# Fitting a nanobody to the strands of ASF1

An exposed β-sheet sets an awkward chemical problem for a binder. Its oily side chains offer a surface to pack against, but charged residues lie close by, and covering a charge without giving it a partner costs energy. The site in this run, on the histone chaperone ASF1 from *Dracunculus medinensis*, had that mixture: strands rich in isoleucine, leucine and valine, with acidic and basic side chains alongside.

Target sequence: MSSAITVVDVIVHDNPAGFCDGFKLEVKYESAAFLEDGLEWDLVYVGSAESKKYDQVLASIVIGPVAKGRHQFMLEANSPDASKIPISDILEPTILLLIGSYQKEEFIRICWIVVNEYNDAKLREEPPAIPIIEKVYLILL

Starting nanobody: QVQLQESGGGLVQAGGSLRLSCAASGNIYDLLVMGWYRQAPGKEREFVAAINFEGETVYADSVKGRFTISRDNAKNTVYLQMNSLKPEDTAVYYCASFIIKYWGQGTQVTVSS

Here is the predicted structure of the unmutated complex.
Amino acid sequence: MSSAITVVDVIVHDNPAGFCDGFKLEVKYESAAFLEDGLEWDLVYVGSAESKKYDQVLASIVIGPVAKGRHQFMLEANSPDASKIPISDILEPTILLLIGSYQKEEFIRICWIVVNEYNDAKLREEPPAIPIIEKVYLILL
Amino acid sequence: QVQLQESGGGLVQAGGSLRLSCAASGNIYDLLVMGWYRQAPGKEREFVAAINFEGETVYADSVKGRFTISRDNAKNTVYLQMNSLKPEDTAVYYCASFIIKYWGQGTQVTVSS
Repeated sequence: MSSAITVVDVIVHDNPAGFCDGFKLEVKYESAAFLEDGLEWDLVYVGSAESKKYDQVLASIVIGPVAKGRHQFMLEANSPDASKIPISDILEPTILLLIGSYQKEEFIRICWIVVNEYNDAKLREEPPAIPIIEKVYLILL
Repeated sequence: QVQLQESGGGLVQAGGSLRLSCAASGNIYDLLVMGWYRQAPGKEREFVAAINFEGETVYADSVKGRFTISRDNAKNTVYLQMNSLKPEDTAVYYCASFIIKYWGQGTQVTVSS
């Protein structure tokens, strides 16, 4: 069952983007068979490397039934909520996860390293103790 | 399940070099992004470097240009080459899996002036 889906490509649109802009991911996949149930797609932002309690599910959608053949969709998600991240961790590098599941069984996990930094040189040199989120850029690697 | 074993720490004079290794085993999906944190006495643990499976890297500003992270995917081993060491680099260095938020037991690095 998990081998029926092959993720062909995931295209990250608007990268880099503002921290508050949200995410646009174009997901392309192929199914080797008809799947009666839907595929669950979850986009997870890791708020802190210290604990899973800071993980934020930015999108969770189900698409199906799935016809045999090639498919694509645009996954659009809201930005992370910085107020729920420990202040010391907001600008630390972290990860963004895209998880695909069928019938509660994960068939793919794609991750990016998230780099958070100010575009403004003065703010990079002397960052404020409380980050100015509206001036932070988010880069996916 | 996931196991991380650090090695390569020790005592070194300022300006010297050390190479840390992290042997990893477990599910490949749990090992896609690996890296290093460090913790000095009385301080919070801080990010040092990360590397994804494709070899893309990120460094803390305090170590850029001096430290190099790399990985050997065939051996599931991550390395941290530390050059131009400073007393401020003294800490326990932890290998980490960023996905499952799991750290090894750490290896002590002491940089004497």

All structures and binding effects here were computed, not measured, and could be mistaken. Residues are numbered sequentially along each chain, with no antibody numbering scheme. A script chose the mutations, and each design was built on and compared with the best one so far, called the reference.

## A50Y

The A50Y variant was predicted to associate with ASF1 far less readily than the starting design. The binder's A50, in CDR2, had only grazed the target's I113. Tyrosine packed against both I113 and P93, and the binder's F98 picked up contacts with the target's A49 and T94.

The added contacts did not explain the loss. Possibly the large ring could be accommodated only by straining the fit around it. The starting design remained the reference.

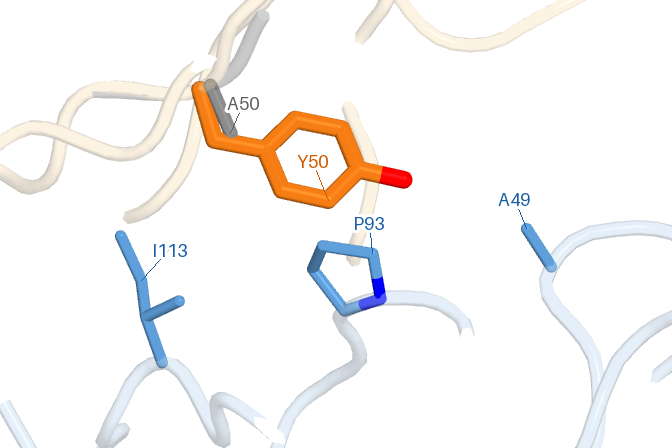
A50Y near the target's A49, P93 and I113, with the old side chain in gray, the new one in orange and target residues in blue. Dashes in these pictures mark polar contacts in a single prediction; the description keeps to bonds found in a majority of the models.

## I99K

I99K weakened predicted binding severely. In CDR3, the binder's I99 had rested against the target's I95, L97, C111 and R109. With lysine there, no reliable binding pose emerged. A positive charge would plausibly be unwelcome on a mostly oily patch beside an arginine, and isoleucine stayed.

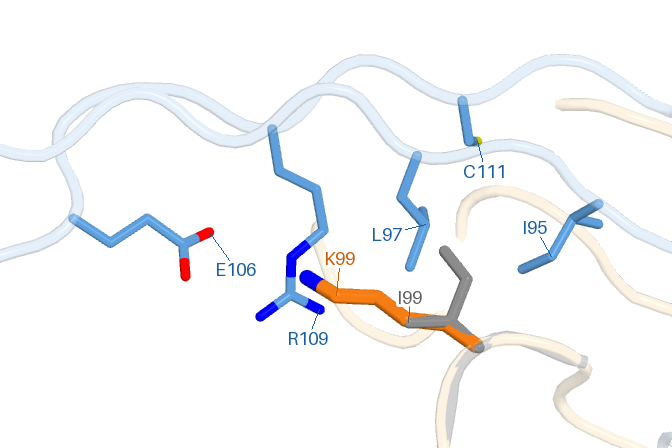
I99K overlaid on the earlier design's pose, with the target's I95, L97, E106, R109 and C111.

## Y29E

Following Y29E, the complex showed improved binding in the model. The CDR1 tyrosine had packed against the target's I108 and R109, whereas the glutamate made a backbone hydrogen bond with R109.

That arginine already formed a salt bridge with the binder's D30, so more negative charge nearby may have suited it, although E29 showed no salt bridge of its own. The smaller residue may also have let the loop settle against the strand. Y29E became the reference.

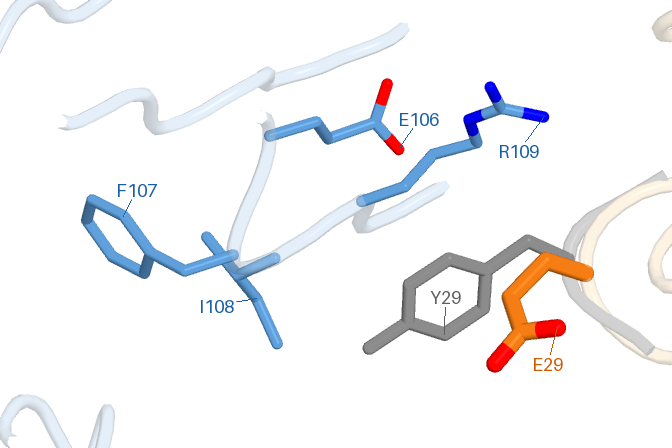
Y29E beside the target's E106, F107, I108 and R109.

## K101L

The K101L variant was expected to bind far less readily than the reference. The binder's K101, in CDR3, had lain along the target's V46, A49, S51 and K52 and formed a salt bridge with D55. Leucine could imitate the lysine's hydrocarbon stem but not its charged tip, which may be why this design could not be placed with confidence. It was set aside.

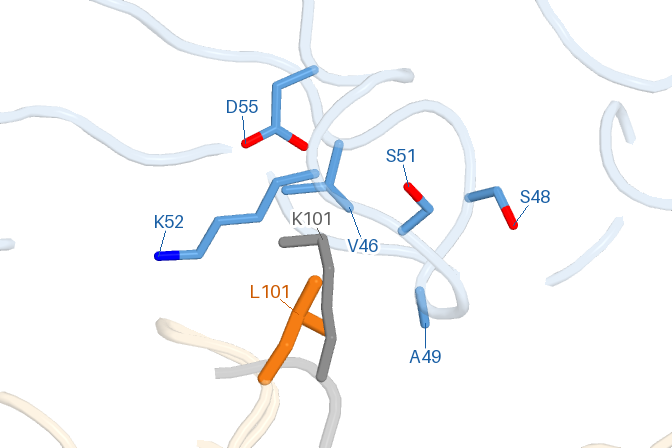
K101L among the target's V46, S48, A49, S51, K52 and D55.

## K101F

K101F sharply reduced predicted affinity, again leaving no dependable pose. Phenylalanine offered a broad nonpolar surface in place of the lysine's flexible chain, but nothing to pair with the target's D55. Extra bulk did not appear to compensate for the missing charge, and lysine was retained.

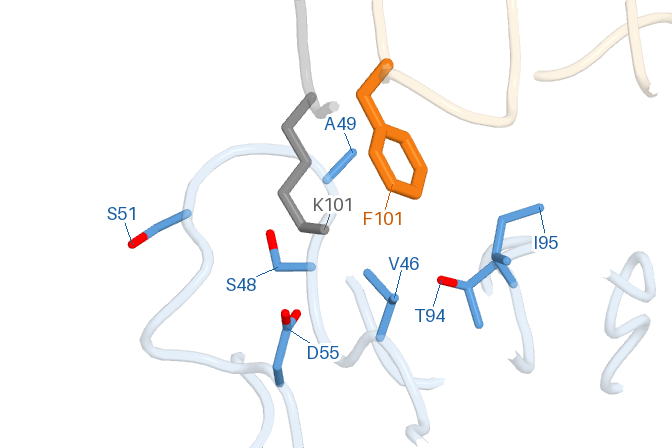
K101F with the target's V46, A49, S51, D55, T94 and I95.

## E56F

After E56F, modelled binding was impaired. The binder's E56, in CDR2, had packed against the target's L141, while phenylalanine only brushed L141 and I113. An aromatic ring near two aliphatic residues sounds like a good match, but this one did not settle onto either and may have been left largely facing water. The mutation was dropped.

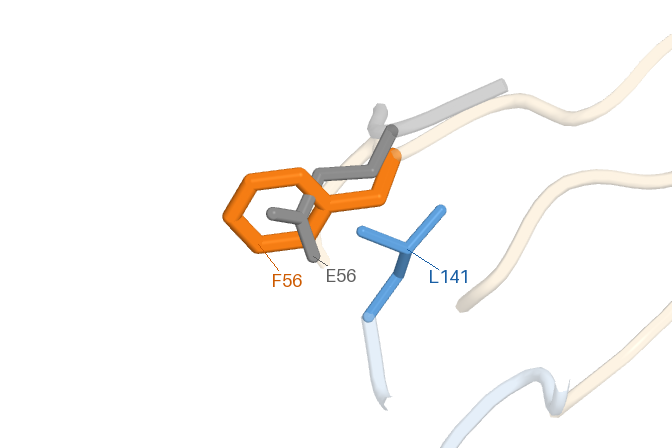
E56F next to the target's L141.

## L32I

The L32I variant was predicted to associate less readily than the reference. In that reference, the CDR1 leucine made only light contact with the target's R109 and C111. Isoleucine kept just a faint touch on C111, and the backbone hydrogen bond between the binder's E29 and R109 disappeared.

The two side chains are isomers, but isoleucine branches closer to the backbone. That may have nudged the loop enough to disturb a bond a few residues away. Leucine stayed.

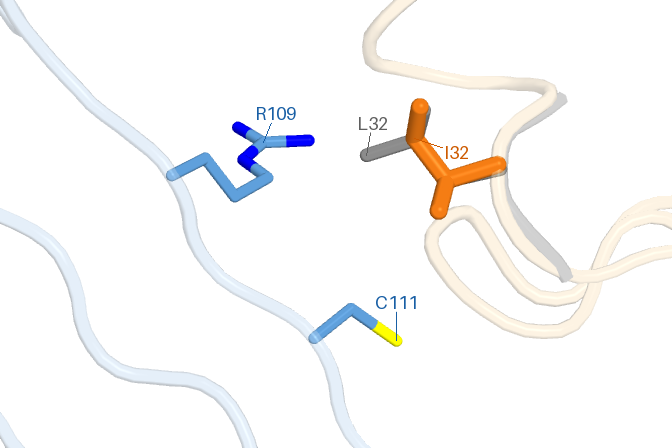
L32I alongside the target's R109 and C111.

## I99A

I99A greatly weakened computed binding. Alanine hardly reached the target's I95, L97, R109 and C111, against which isoleucine had packed. The damage extended to CDR1, where the binder's E29 lost its hydrogen bond to R109 and D30 lost its salt bridge.

This suggested that the side chain at position 99 both covered the oily patch and helped keep R109 lined up with CDR1. Alanine was not carried forward.

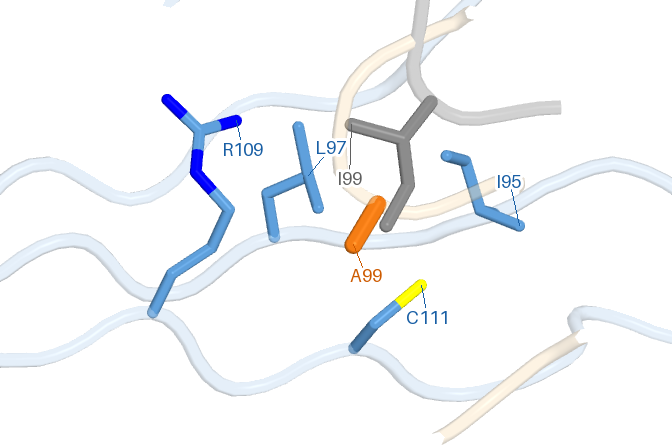
I99A facing the target's I95, L97, R109 and C111.

## V33E

With V33E, the complex showed much poorer predicted binding. The binder's V33, in CDR1, had sat on the target's I95, C111 and I113, in the middle of the nonpolar strand surface. The glutamate design had no convincing pose, probably because a carboxylate there would have to shed water without gaining a partner. Valine was kept.

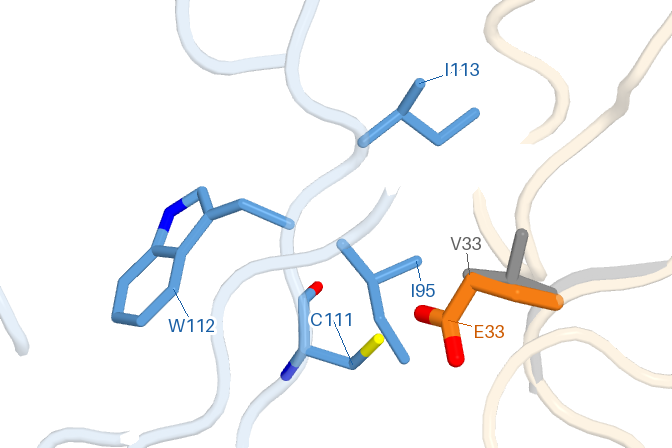
V33E superimposed on the earlier design's pose, with the target's I95, C111, W112 and I113.

## N52P

The N52P variant was modelled as binding far less readily than the reference. The binder's N52 had packed against the target's I113, and with proline no trustworthy arrangement of the complex was found. Proline restricts the backbone and lacks an amide hydrogen, so it may have distorted CDR2 as well as changing that contact. The reference was unchanged.

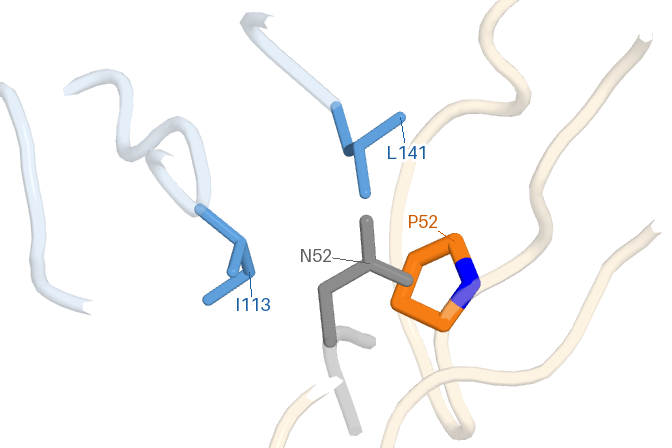
N52P near the target's I113 and L141.

## I99V

I99V strengthened predicted binding to the target. Valine still packed against the target's I95, L97 and R109. It gave up the contact with C111, while the binder's L32 now packed properly against R109.

Valine retains isoleucine's branched, nonpolar shape with one carbon fewer. A modest trim may have let neighboring residues close in, whereas alanine had removed too much. The design carrying Y29E + I99V became the reference.

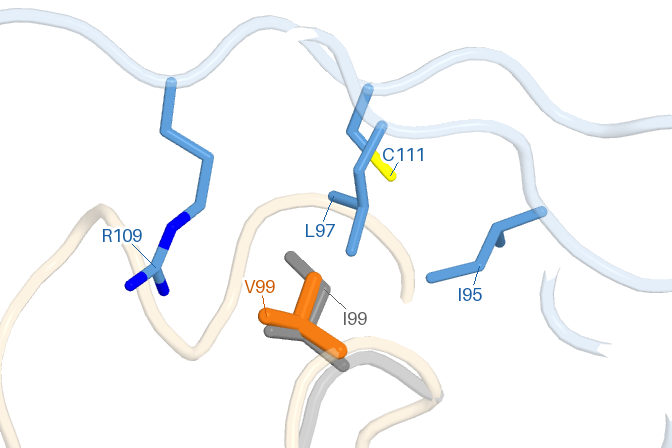
I99V with the target's I95, L97, R109 and C111.

## I28P

Following I28P, predicted binding was essentially unchanged. Neither isoleucine nor proline at this CDR1 position made lasting contact with the target. The backbone here apparently tolerated proline, in contrast to the binder's position 52, but with no clear gain the reference kept I28.

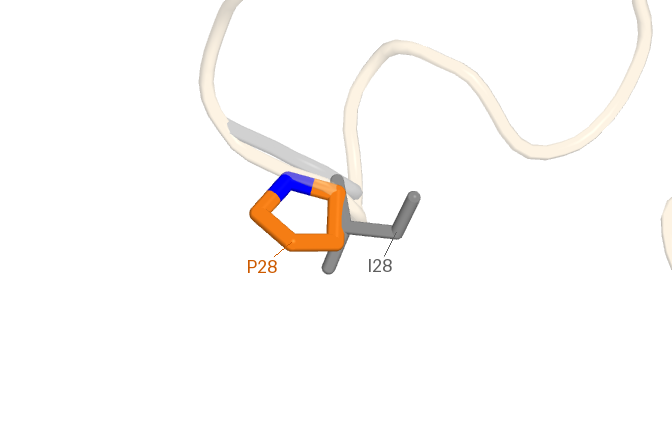
I28P, with no target residue close enough to be drawn.

## K101V

The K101V variant was predicted to associate far less readily than the reference, and it yielded no reliable pose. Valine was short and uncharged, unable to reproduce the lysine's reach along the target's V46, A49, S51 and K52 or its pairing with D55. Nonpolar replacements of different sizes had now fared alike, pointing to the salt bridge as the likely common loss. Lysine remained.

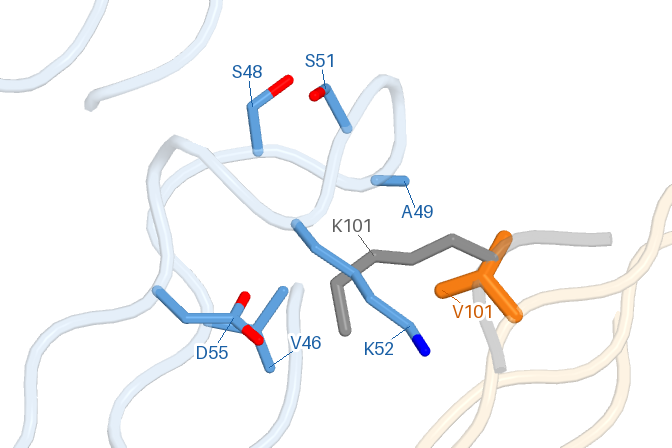
K101V placed on the earlier design's pose, among the target's V46, S48, A49, S51, K52 and D55.

## I100T

I100T increased computed affinity for ASF1. Neither residue at this CDR3 position touched the target consistently, but other parts of the binder gained contacts: Y37 and F98 packed against the target's A49, and K101 against its E50.

The effect therefore seemed indirect. Threonine is branched like isoleucine but smaller and more polar, and it may have helped CDR3 sit closer to that target loop. It joined Y29E + I99V in the new reference.

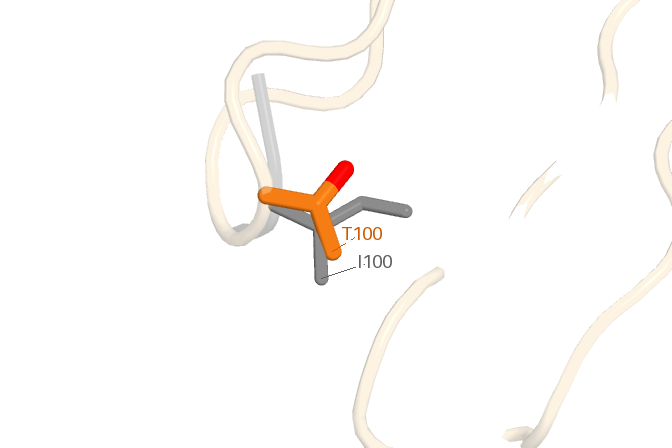
I100T, with no target residue within drawing range.

## V99M

After V99M, the complex showed weaker predicted binding. In the reference, which now carried T100, the binder's V99 packed steadily only against the target's R109. Methionine reached I95, L97 and C111 as well, so contacts alone did not account for the result. Its long, flexible chain may have cost more to hold in place than the extra packing repaid. Valine was retained.

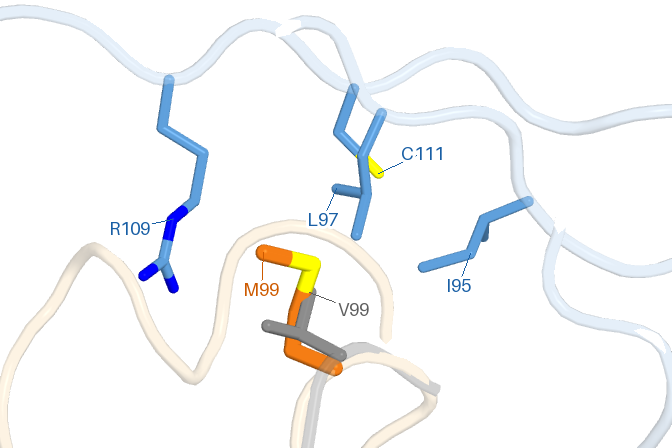
V99M against the target's I95, L97, R109 and C111.

## The final design

The best design overall was Y29E + I99V + I100T. It was predicted to bind far better than the starting nanobody, and its interface was modelled with confidence.

Final sequence: QVQLQESGGGLVQAGGSLRLSCAASGNIEDLLVMGWYRQAPGKEREFVAAINFEGETVYADSVKGRFTISRDNAKNTVYLQMNSLKPEDTAVYYCASFVTKYWGQGTQVTVSS

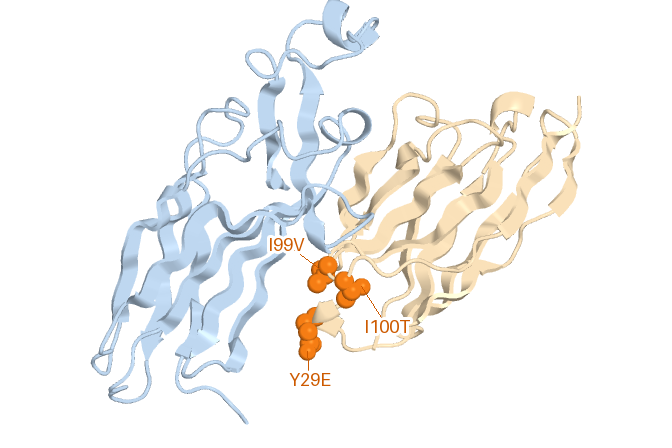
The whole final complex, with the target in pale blue, the binder in pale orange and the side chains that differ from the start as orange spheres.

## What this target wants

The predictions favored compact nonpolar side chains over the target's strands. The binder's V33 covered I95, C111 and I113, and position 99 did best with valine, ahead of the longer isoleucine and methionine and the much smaller alanine. The binder's F47, V58, F98 and W103 also contributed packing, though they were never varied.

Around that patch, the models favored complementary polar partners: lysine at binder position 101 for the target's D55, and E29 and D30 for its R109, with leucine at 32 apparently supporting that arrangement. Threonine was preferred to isoleucine at binder position 100, even without direct contact.

The changes to avoid in the binder, on these predictions, were glutamate at 33, lysine at 99, a nonpolar replacement for K101, proline at 52, tyrosine at 50 and phenylalanine at 56. Extra contacts were no guarantee of better predicted binding, and each favored mutation put a smaller side chain in place of a larger one.